# A minibinder against a putative pre-16S rRNA nuclease

The starting design was a helical minibinder of 86 residues that could not be placed reliably on its target, a putative pre-16S rRNA nuclease from Actinomycetota. All structures and binding changes here were computed, not measured.

Target: MRCLGLDLGAKRIGVALCDPDERVATPLQVVNRSKTKHDDYVAIRRVVEEYEAQAVVVGLPLNMSGKATAAAQSAMAEAEQLRSVLSVISVPVYVHDERLTTVSADRSLMEMQMKADARRRVVDKVAAAVMLQGFIDHRRNTSDRT

Starting binder: NERIKRKLKEAIEKLDEDDLEEAERLIEEIIREIEEADSPFFKSLARYLRVNLRRFRRKGRRAGKDDLMEALQGALFYMEAREKAQ

Predicted starting complex, target first:
Amino acid sequence: MRCLGLDLGAKRIGVALCDPDERVATPLQVVNRSKTKHDDYVAIRRVVEEYEAQAVVVGLPLNMSGKATAAAQSAMAEAEQLRSVLSVISVPVYVHDERLTTVSADRSLMEMQMKADARRRVVDKVAAAVMLQGFIDHRRNTSDRT
Amino acid sequence: NERIKRKLKEAIEKLDEDDLEEAERLIEEIIREIEEADSPFFKSLARYLRVNLRRFRRKGRRAGKDDLMEALQGALFYMEAREKAQ
Repeated sequence: MRCLGLDLGAKRIGVALCDPDERVATPLQVVNRSKTKHDDYVAIRRVVEEYEAQAVVVGLPLNMSGKATAAAQSAMAEAEQLRSVLSVISVPVYVHDERLTTVSADRSLMEMQMKADARRRVVDKVAAAVMLQGFIDHRRNTSDRT
Repeated sequence: NERIKRKLKEAIEKLDEDDLEEAERLIEEIIREIEEADSPFFKSLARYLRVNLRRFRRKGRRAGKDDLMEALQGALFYMEAREKAQ
């Protein structure tokens, strides 16, 4: 399934895409937050249509005990609203537990002499890719008869 | 992999110097090299670079420079992040 992965941030939404065979996720783009969350979801629907994604995956920032933090509750609420917006094109929304997924700027990214906002956008879309990679890896492992 | 990262850095330098034709040529060269690799990761990276190069050409070369720069830096960072994860 060609999946679009979303890292729902306060100011930006990181976006990643995987291949139809669910082998590799890659960073795709960033969607800047609009004045309304509905406009954010319409922008995401346009990305889904452009890349012919068959599903969307939203990362949930749960704590290590699996309890929903305020950020995780917000992400779940947004996933439900996004599901309503994407229902018009029949694209399902999945959620993925990203407790073991961590992406942060490191020394190599700082050495590229990036502007701070560009660095944050790069981190956001790579975080979406790492999350989406975790999702498709999990699906492949649970689909194996081994 | 070190060769591909070095070519990405070279393309970033040419783009920063406003040598847009040479930057595009280097990106096309990178794409050709990595899509010929028998690697699902490199094939996906090639698609990512192609999408961003196409978007750059559509947006107009001057207006799209910063977005293309970010895409190249993102590719380099993702290669390094993936290597650390393995």

Each variant was built on the template, meaning the best design so far, and its mutations were carried forward only where noted. Residues belong to the binder unless identified as the target's.

## Helices 3 and 4 and the helix 1 flank

The first variant combined Asn52 to Asp in helix 3 with Gly74 to Ala and Lys84 to Glu in helix 4; the old residues had no assignable contacts. Predicted binding improved, making this the template. Ala74 rested against target Val122, Glu84 grazed target Ser104, Ala105 and Arg107, and Asp52 found no consistent partner. Alanine may have steadied the helix, though its contribution was not isolated.

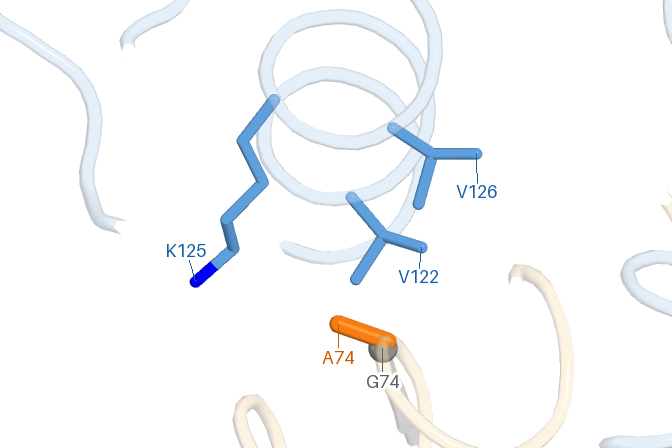
Gly74 to Ala near target Val122, Lys125 and Val126, with the old residue gray, the new orange and the target's residues blue. Here and below, any dashes link polar atoms that lie close in one sampled model; some don't hold up in repeat predictions, and the text doesn't count them.

Next came Asp16 to Gln, at a helix 1 position without lasting contact, and Leu45 to Asn, where helix 3 brushed target Thr26. This variant was predicted to bind more strongly and was kept. Gln16 just reached target Met112 and Gln113, while Asn45 still brushed target Thr26. That threonine gained a hydrogen bond from Ser44 and packing from Tyr48, which left target Pro27, suggesting that helix 3 had resettled.

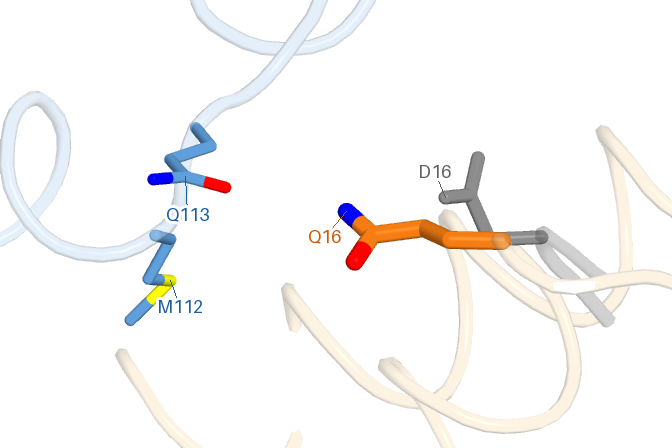
Asp16 to Gln beside target Met112 and Gln113.

## Around target Val24 and Arg121

Pro40 to Met was paired with Glu70 to Trp. Pro40, in helix 3, had skimmed target Arg23 and Val24; Glu70, in helix 4, had formed salt bridges with target Arg121 and Lys125. If tested, this variant would be expected to fall far behind the template. No reliable placement remained, plausibly because a bulky, neutral ring could not replace an acid beside two basic residues.

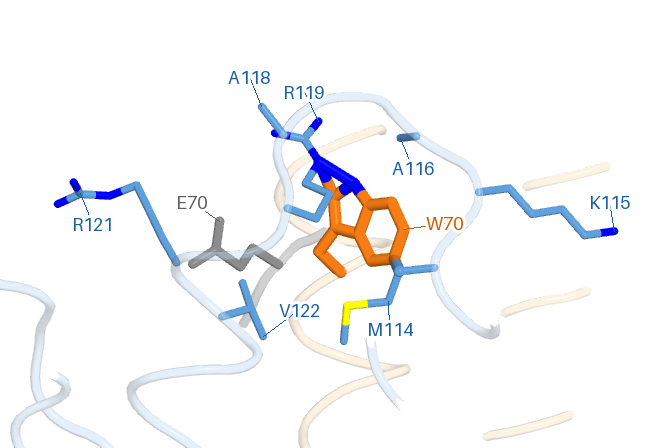
Glu70 to Trp among target residues including Ala118, Arg121 and Val122.

Pro40 to His changed the same lightly touching proline, alongside Phe56 to Tyr at a helix 3 site with no regular contact. Judged against the template, the modelled hold was neither firmer nor looser. His40 packed against target Arg23 and hydrogen-bonded to it, without evident benefit, while Tyr56 stayed uninvolved.

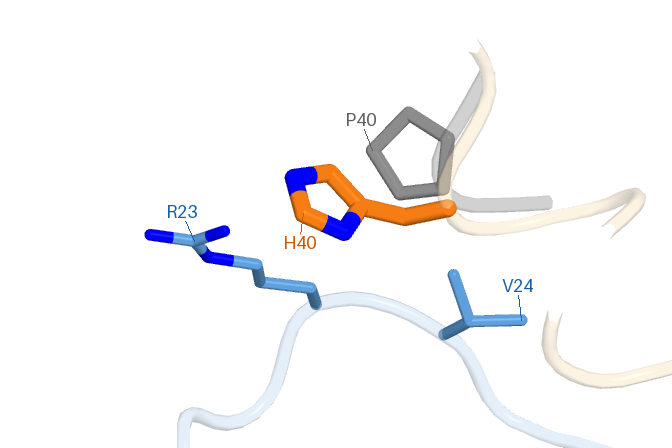
Pro40 to His beside target Arg23 and Val24.

Pro40 to Ala and Phe41 to Met replaced neighbours that both grazed target Val24. This sequence bound far more loosely in the prediction, and its position became uncertain. Such light contacts hardly explained the loss; perhaps Phe41 supported the binder's own fold.

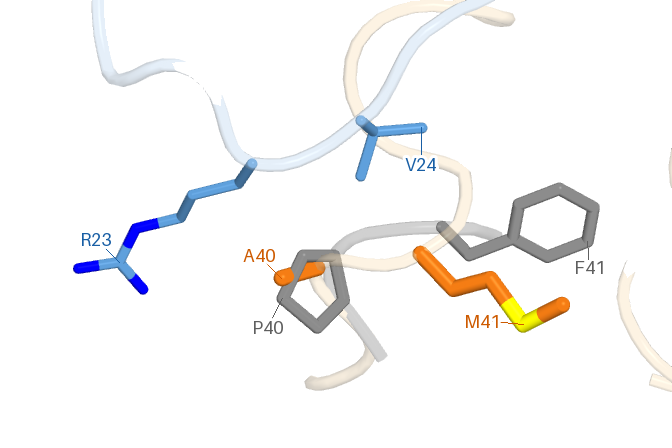
Pro40 to Ala and Phe41 to Met beside target Arg23 and Val24.

Ser44 to Ala came with Gln73 to Ala. The serine had touched target Val24 and hydrogen-bonded to target Thr26, while the glutamine, in helix 4, lay against target Met112 and Met114. The computed result was better, and both mutations stayed. Ala44 retained target Val24 and Ala73 retained target Met114. Small, helix-favoring side chains may have suited these nonpolar partners enough to offset the lost hydrogen bond.

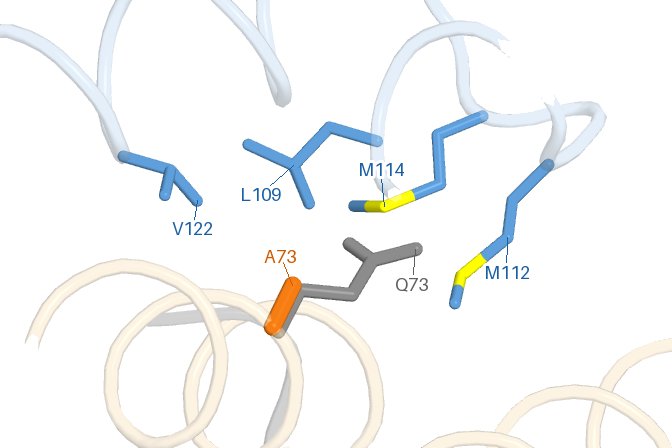
Gln73 to Ala amid target Leu109, Met112, Met114 and Val122.

Lys9 to Arg altered a helix 1 residue lying on target Met112, and Asp66 to Gln a helix 4 residue just reaching target Lys115. The variant was predicted to bind about as strongly as the template. Arg9 kept the methionine contact, and Gln66 skimmed target Ala118 and Arg121. Tyr48 and Glu70 gained packing, but Glu70 lost its bridge to target Lys125, so the changes may have cancelled.

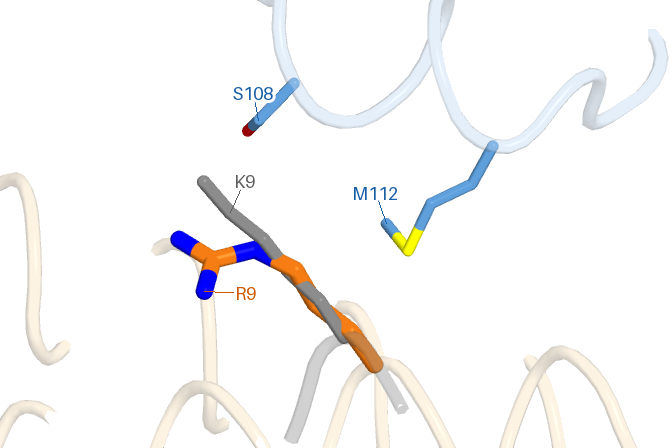
Lys9 to Arg near target Ser108 and Met112.

## The valine patch and its rim

Val51 to Arg, at a helix 3 site with no steady partner, accompanied Phe77 to Leu in helix 4. Phe77 had spread across target Val103, Ala105, Asp106, Leu109, Val122, Val123 and Val126. The pair would be expected to come out ahead in a test, and this became the template. Leu77 kept only the valines, Arg51 brushed target Leu28 and Tyr51, and Ala73 gained target Leu109. Glu70 shifted its packing to target Ala118 and Val122, losing its bridge to target Lys125. The smaller leucine may have seated helix 4 better, although Arg51 could share the credit.

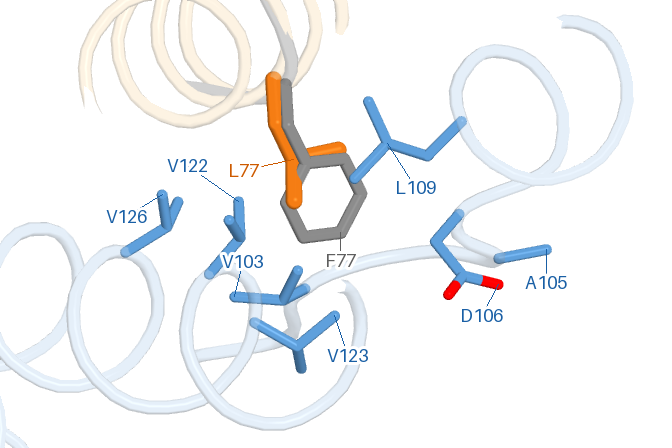
Phe77 to Leu among target residues including Val103, Val122, Val123 and Val126.

Pro40 to Ser, at the light contact with target Val24, was combined with Glu80 to Tyr, where helix 4 hydrogen-bonded to target Ser108. Compared with the template, the predicted hold was looser. Ser40 still grazed the valine, whereas Tyr80 traded the hydrogen bond for packing on target Ala105, and Ala73 lost target Leu109. The ring may have fitted this rim poorly.

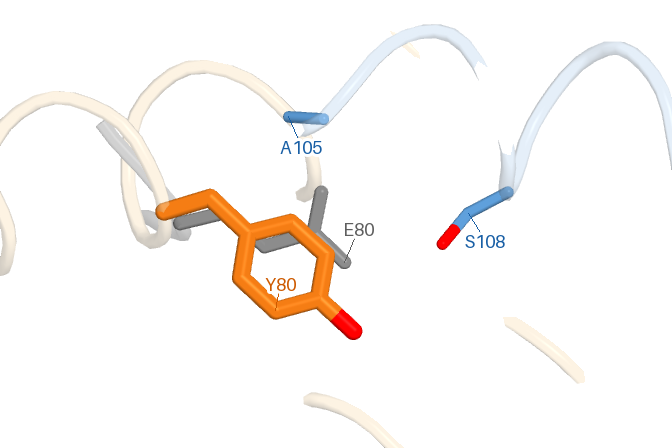
Glu80 to Tyr beside target Ala105 and Ser108.

Glu70 to Asp shortened the acid that touched target Ala118 and Val122 and bridged to target Arg121; Leu76 to Tyr enlarged a residue skimming target Ser108, Leu109 and Met112. As modelled, this sequence bound more loosely. Asp70 kept the bridge but lost target Ala118, Tyr76 settled on target Met112, and Ala73 left target Leu109. Either shorter reach or added bulk could have been responsible.

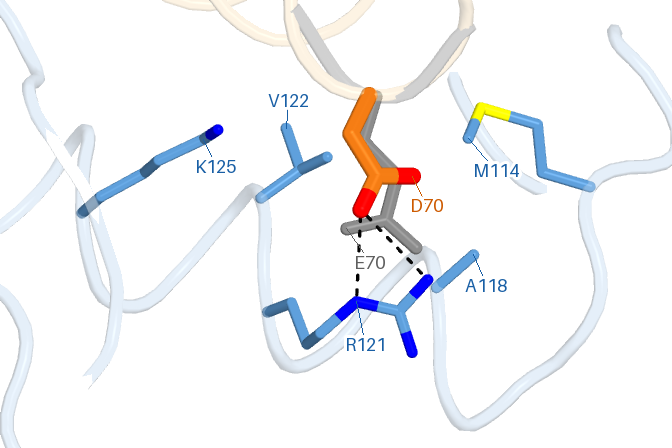
Glu70 to Asp near target Met114, Ala118, Arg121, Val122 and Lys125.

Lys9 to Phe and Arg51 to Ala followed. The lysine had packed against target Met112, and the arginine had lightly touched target Leu28 and Tyr51. Predicted binding was worse. Phe9 added target Glu111, but Ala51 had no stable contact, and Ala73 again lost target Leu109. Arg51 may have mattered more than its light contacts implied.

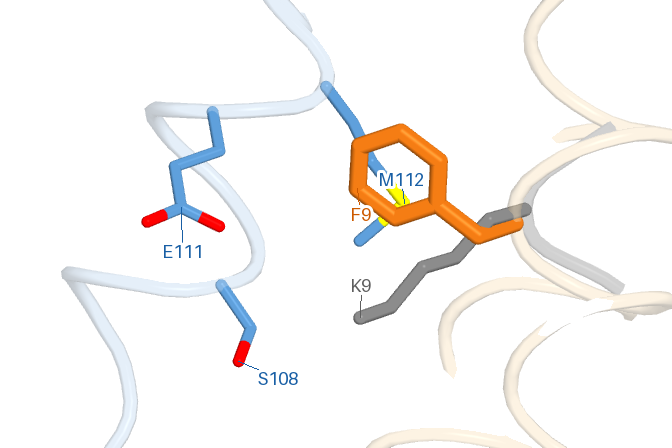
Lys9 to Phe near target Ser108, Glu111 and Met112.

Ala74 to Glu changed a residue now resting on target Pro27, and Glu80 to Arg changed the partner of target Ser108. The variant was predicted to bind less strongly. Yet Glu74 formed a salt bridge with target Lys125, and Arg80 formed one with target Asp106 while preserving the hydrogen bond. Ala73 lost target Leu109 and Val122, suggesting that the longer side chains disturbed close nonpolar packing.

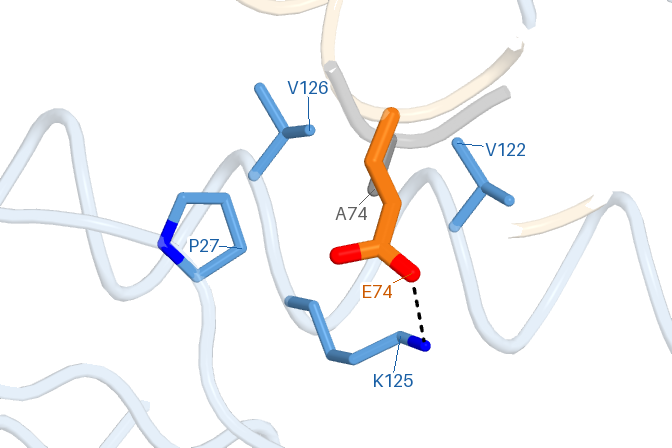
Ala74 to Glu near target Pro27, Val122, Lys125 and Val126.

## The ends of helix 4 and the flanking contacts

Ala85 to Ser, alone, altered a residue near the C-terminus with no persistent contact. In a test, it would be expected to finish level with the template. Ser85 found no partner either, which probably explained the indifference.

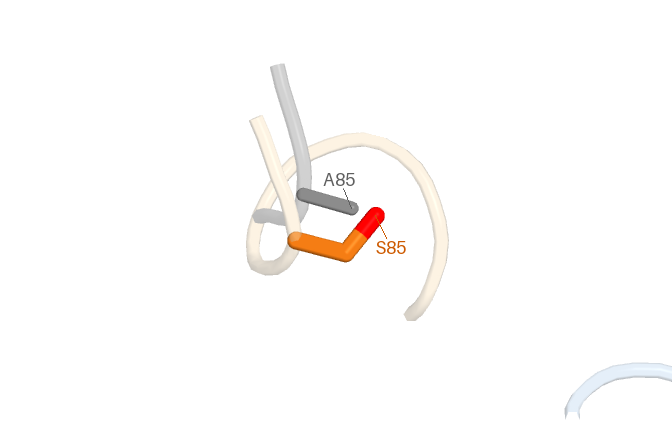
Ala85 to Ser, with no target residue close enough to draw.

Glu70 to Leu, also alone, replaced the acid bridging to target Arg121. Against the template, the computed hold was far looser. Leu70 still packed against target Ala118 and Val122 but could form no salt bridge, and new contacts from Tyr48 and Arg55 did not compensate. This was the clearest indication that the charge mattered.

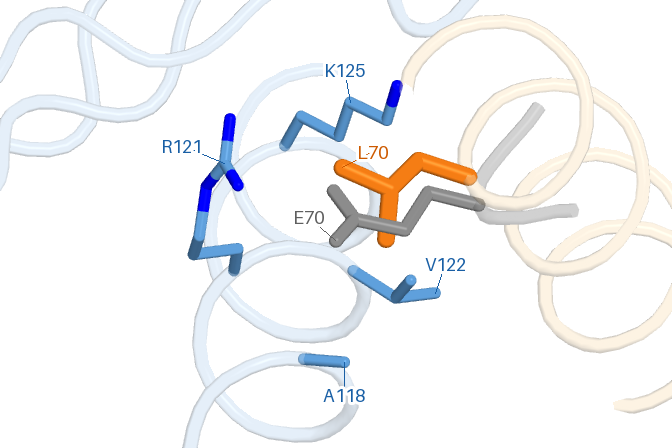
Glu70 to Leu beside target Ala118, Arg121, Val122 and Lys125.

Ile12 to Val, Phe41 to Tyr and Glu80 to Arg came together. The old residues had respectively packed against target Met112, grazed target Val24 and hydrogen-bonded to target Ser108. This sequence was modelled as binding less tightly. All those partners remained, and Arg80 again bridged to target Asp106, but Ala73 lost target Leu109 and Glu84 lost a hydrogen bond to target Ser104. No single mutation could be blamed.

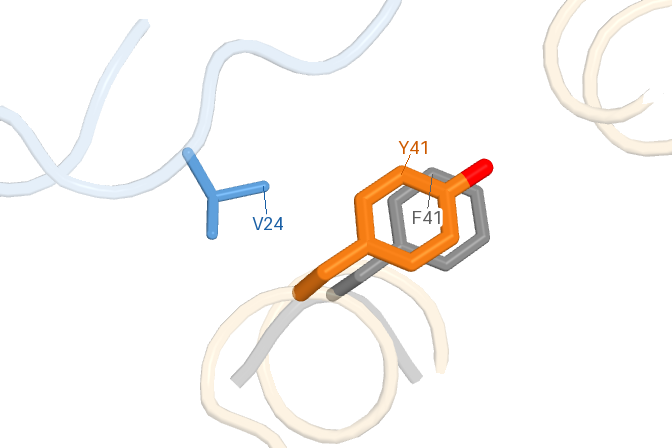
Phe41 to Tyr beside target Val24.

Gln16 to Met was paired with Glu70 to Leu. Gln16 had hydrogen-bonded to the backbone of target Met112, and Glu70 had paired with target Arg121. The predicted outcome was worse. Met16 only brushed target Met112, Gln113 and Met114, while Leu70 kept just the packing. Losing both polar interactions was the likely cost.

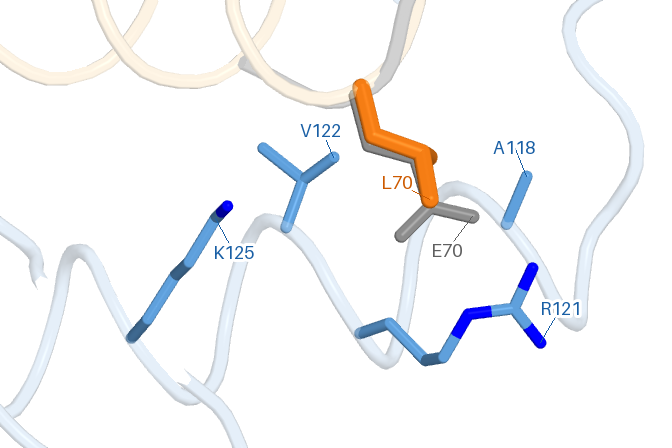
Glu70 to Leu near target Ala118, Arg121, Val122 and Lys125.

Asp52 to Glu lengthened a helix 3 acid that had no consistent partner. The variant was predicted to bind more strongly and became the template. Glu52 just reached target Leu28, and Glu84 lost its hydrogen bond to target Ser104, so the contacts did little to explain the gain.

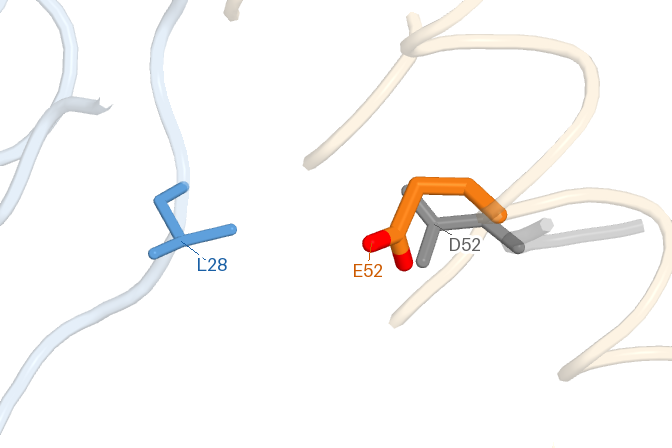
Asp52 to Glu beside target Leu28.

Arg47 to Gly removed a helix 3 side chain grazing target Asp19, while Glu80 to Lys reversed the charge next to target Ser108. If tested, the variant would be expected to run about level with the template. Gly47 made no steady contact, and Lys80 kept the hydrogen bond, suggesting that an acid was not essential there. Ala73 lost target Leu109 here too, so that loss did not always signal a setback.

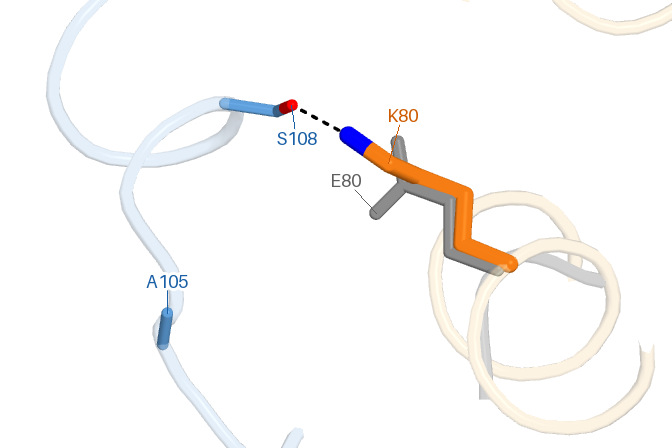
Glu80 to Lys beside target Ala105 and Ser108.

## The whole interface

The best design was the template produced by Asp52 to Glu, predicted to bind far better than the start and with a confidently modelled interface. It had acquired Gln16, Ala44, Asn45, Arg51, Glu52, Ala73, Ala74, Leu77 and Glu84.

Final binder: NERIKRKLKEAIEKLQEDDLEEAERLIEEIIREIEEADSPFFKANARYLRRELRRFRRKGRRAGKDDLMEALAAALLYMEAREEAQ

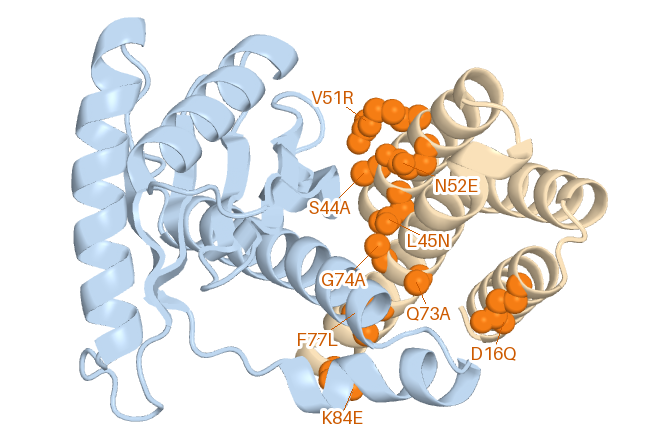
The final complex, with the target pale blue, the binder pale orange and side chains that differ from the start as orange spheres.

The predictions favored a compact nonpolar face on helix 4: Ala73 against target Leu109, Met114 and Val122, Ala74 against target Pro27, and Leu77 against target Val122, Val123 and Val126. Tyr78, never varied, packed broadly beside them and hydrogen-bonded to the backbone of target Ala25. At the rim, they favored glutamate at position 70 for target Arg121 and a hydrogen-bonding side chain at position 80 for target Ser108. On the flanks, Lys9, Ile12 and Gln16 gathered around target Met112, while Ala44 and Tyr48 covered target Val24 and Pro27.

The predictions argued most clearly against a hydrophobic replacement for Glu70. Less certainly, because the mutations came in combination, they disfavored enlarging Ala74 or Leu76, replacing Phe41, and putting arginine or tyrosine at position 80. Extra salt bridges were no guarantee of better predicted binding.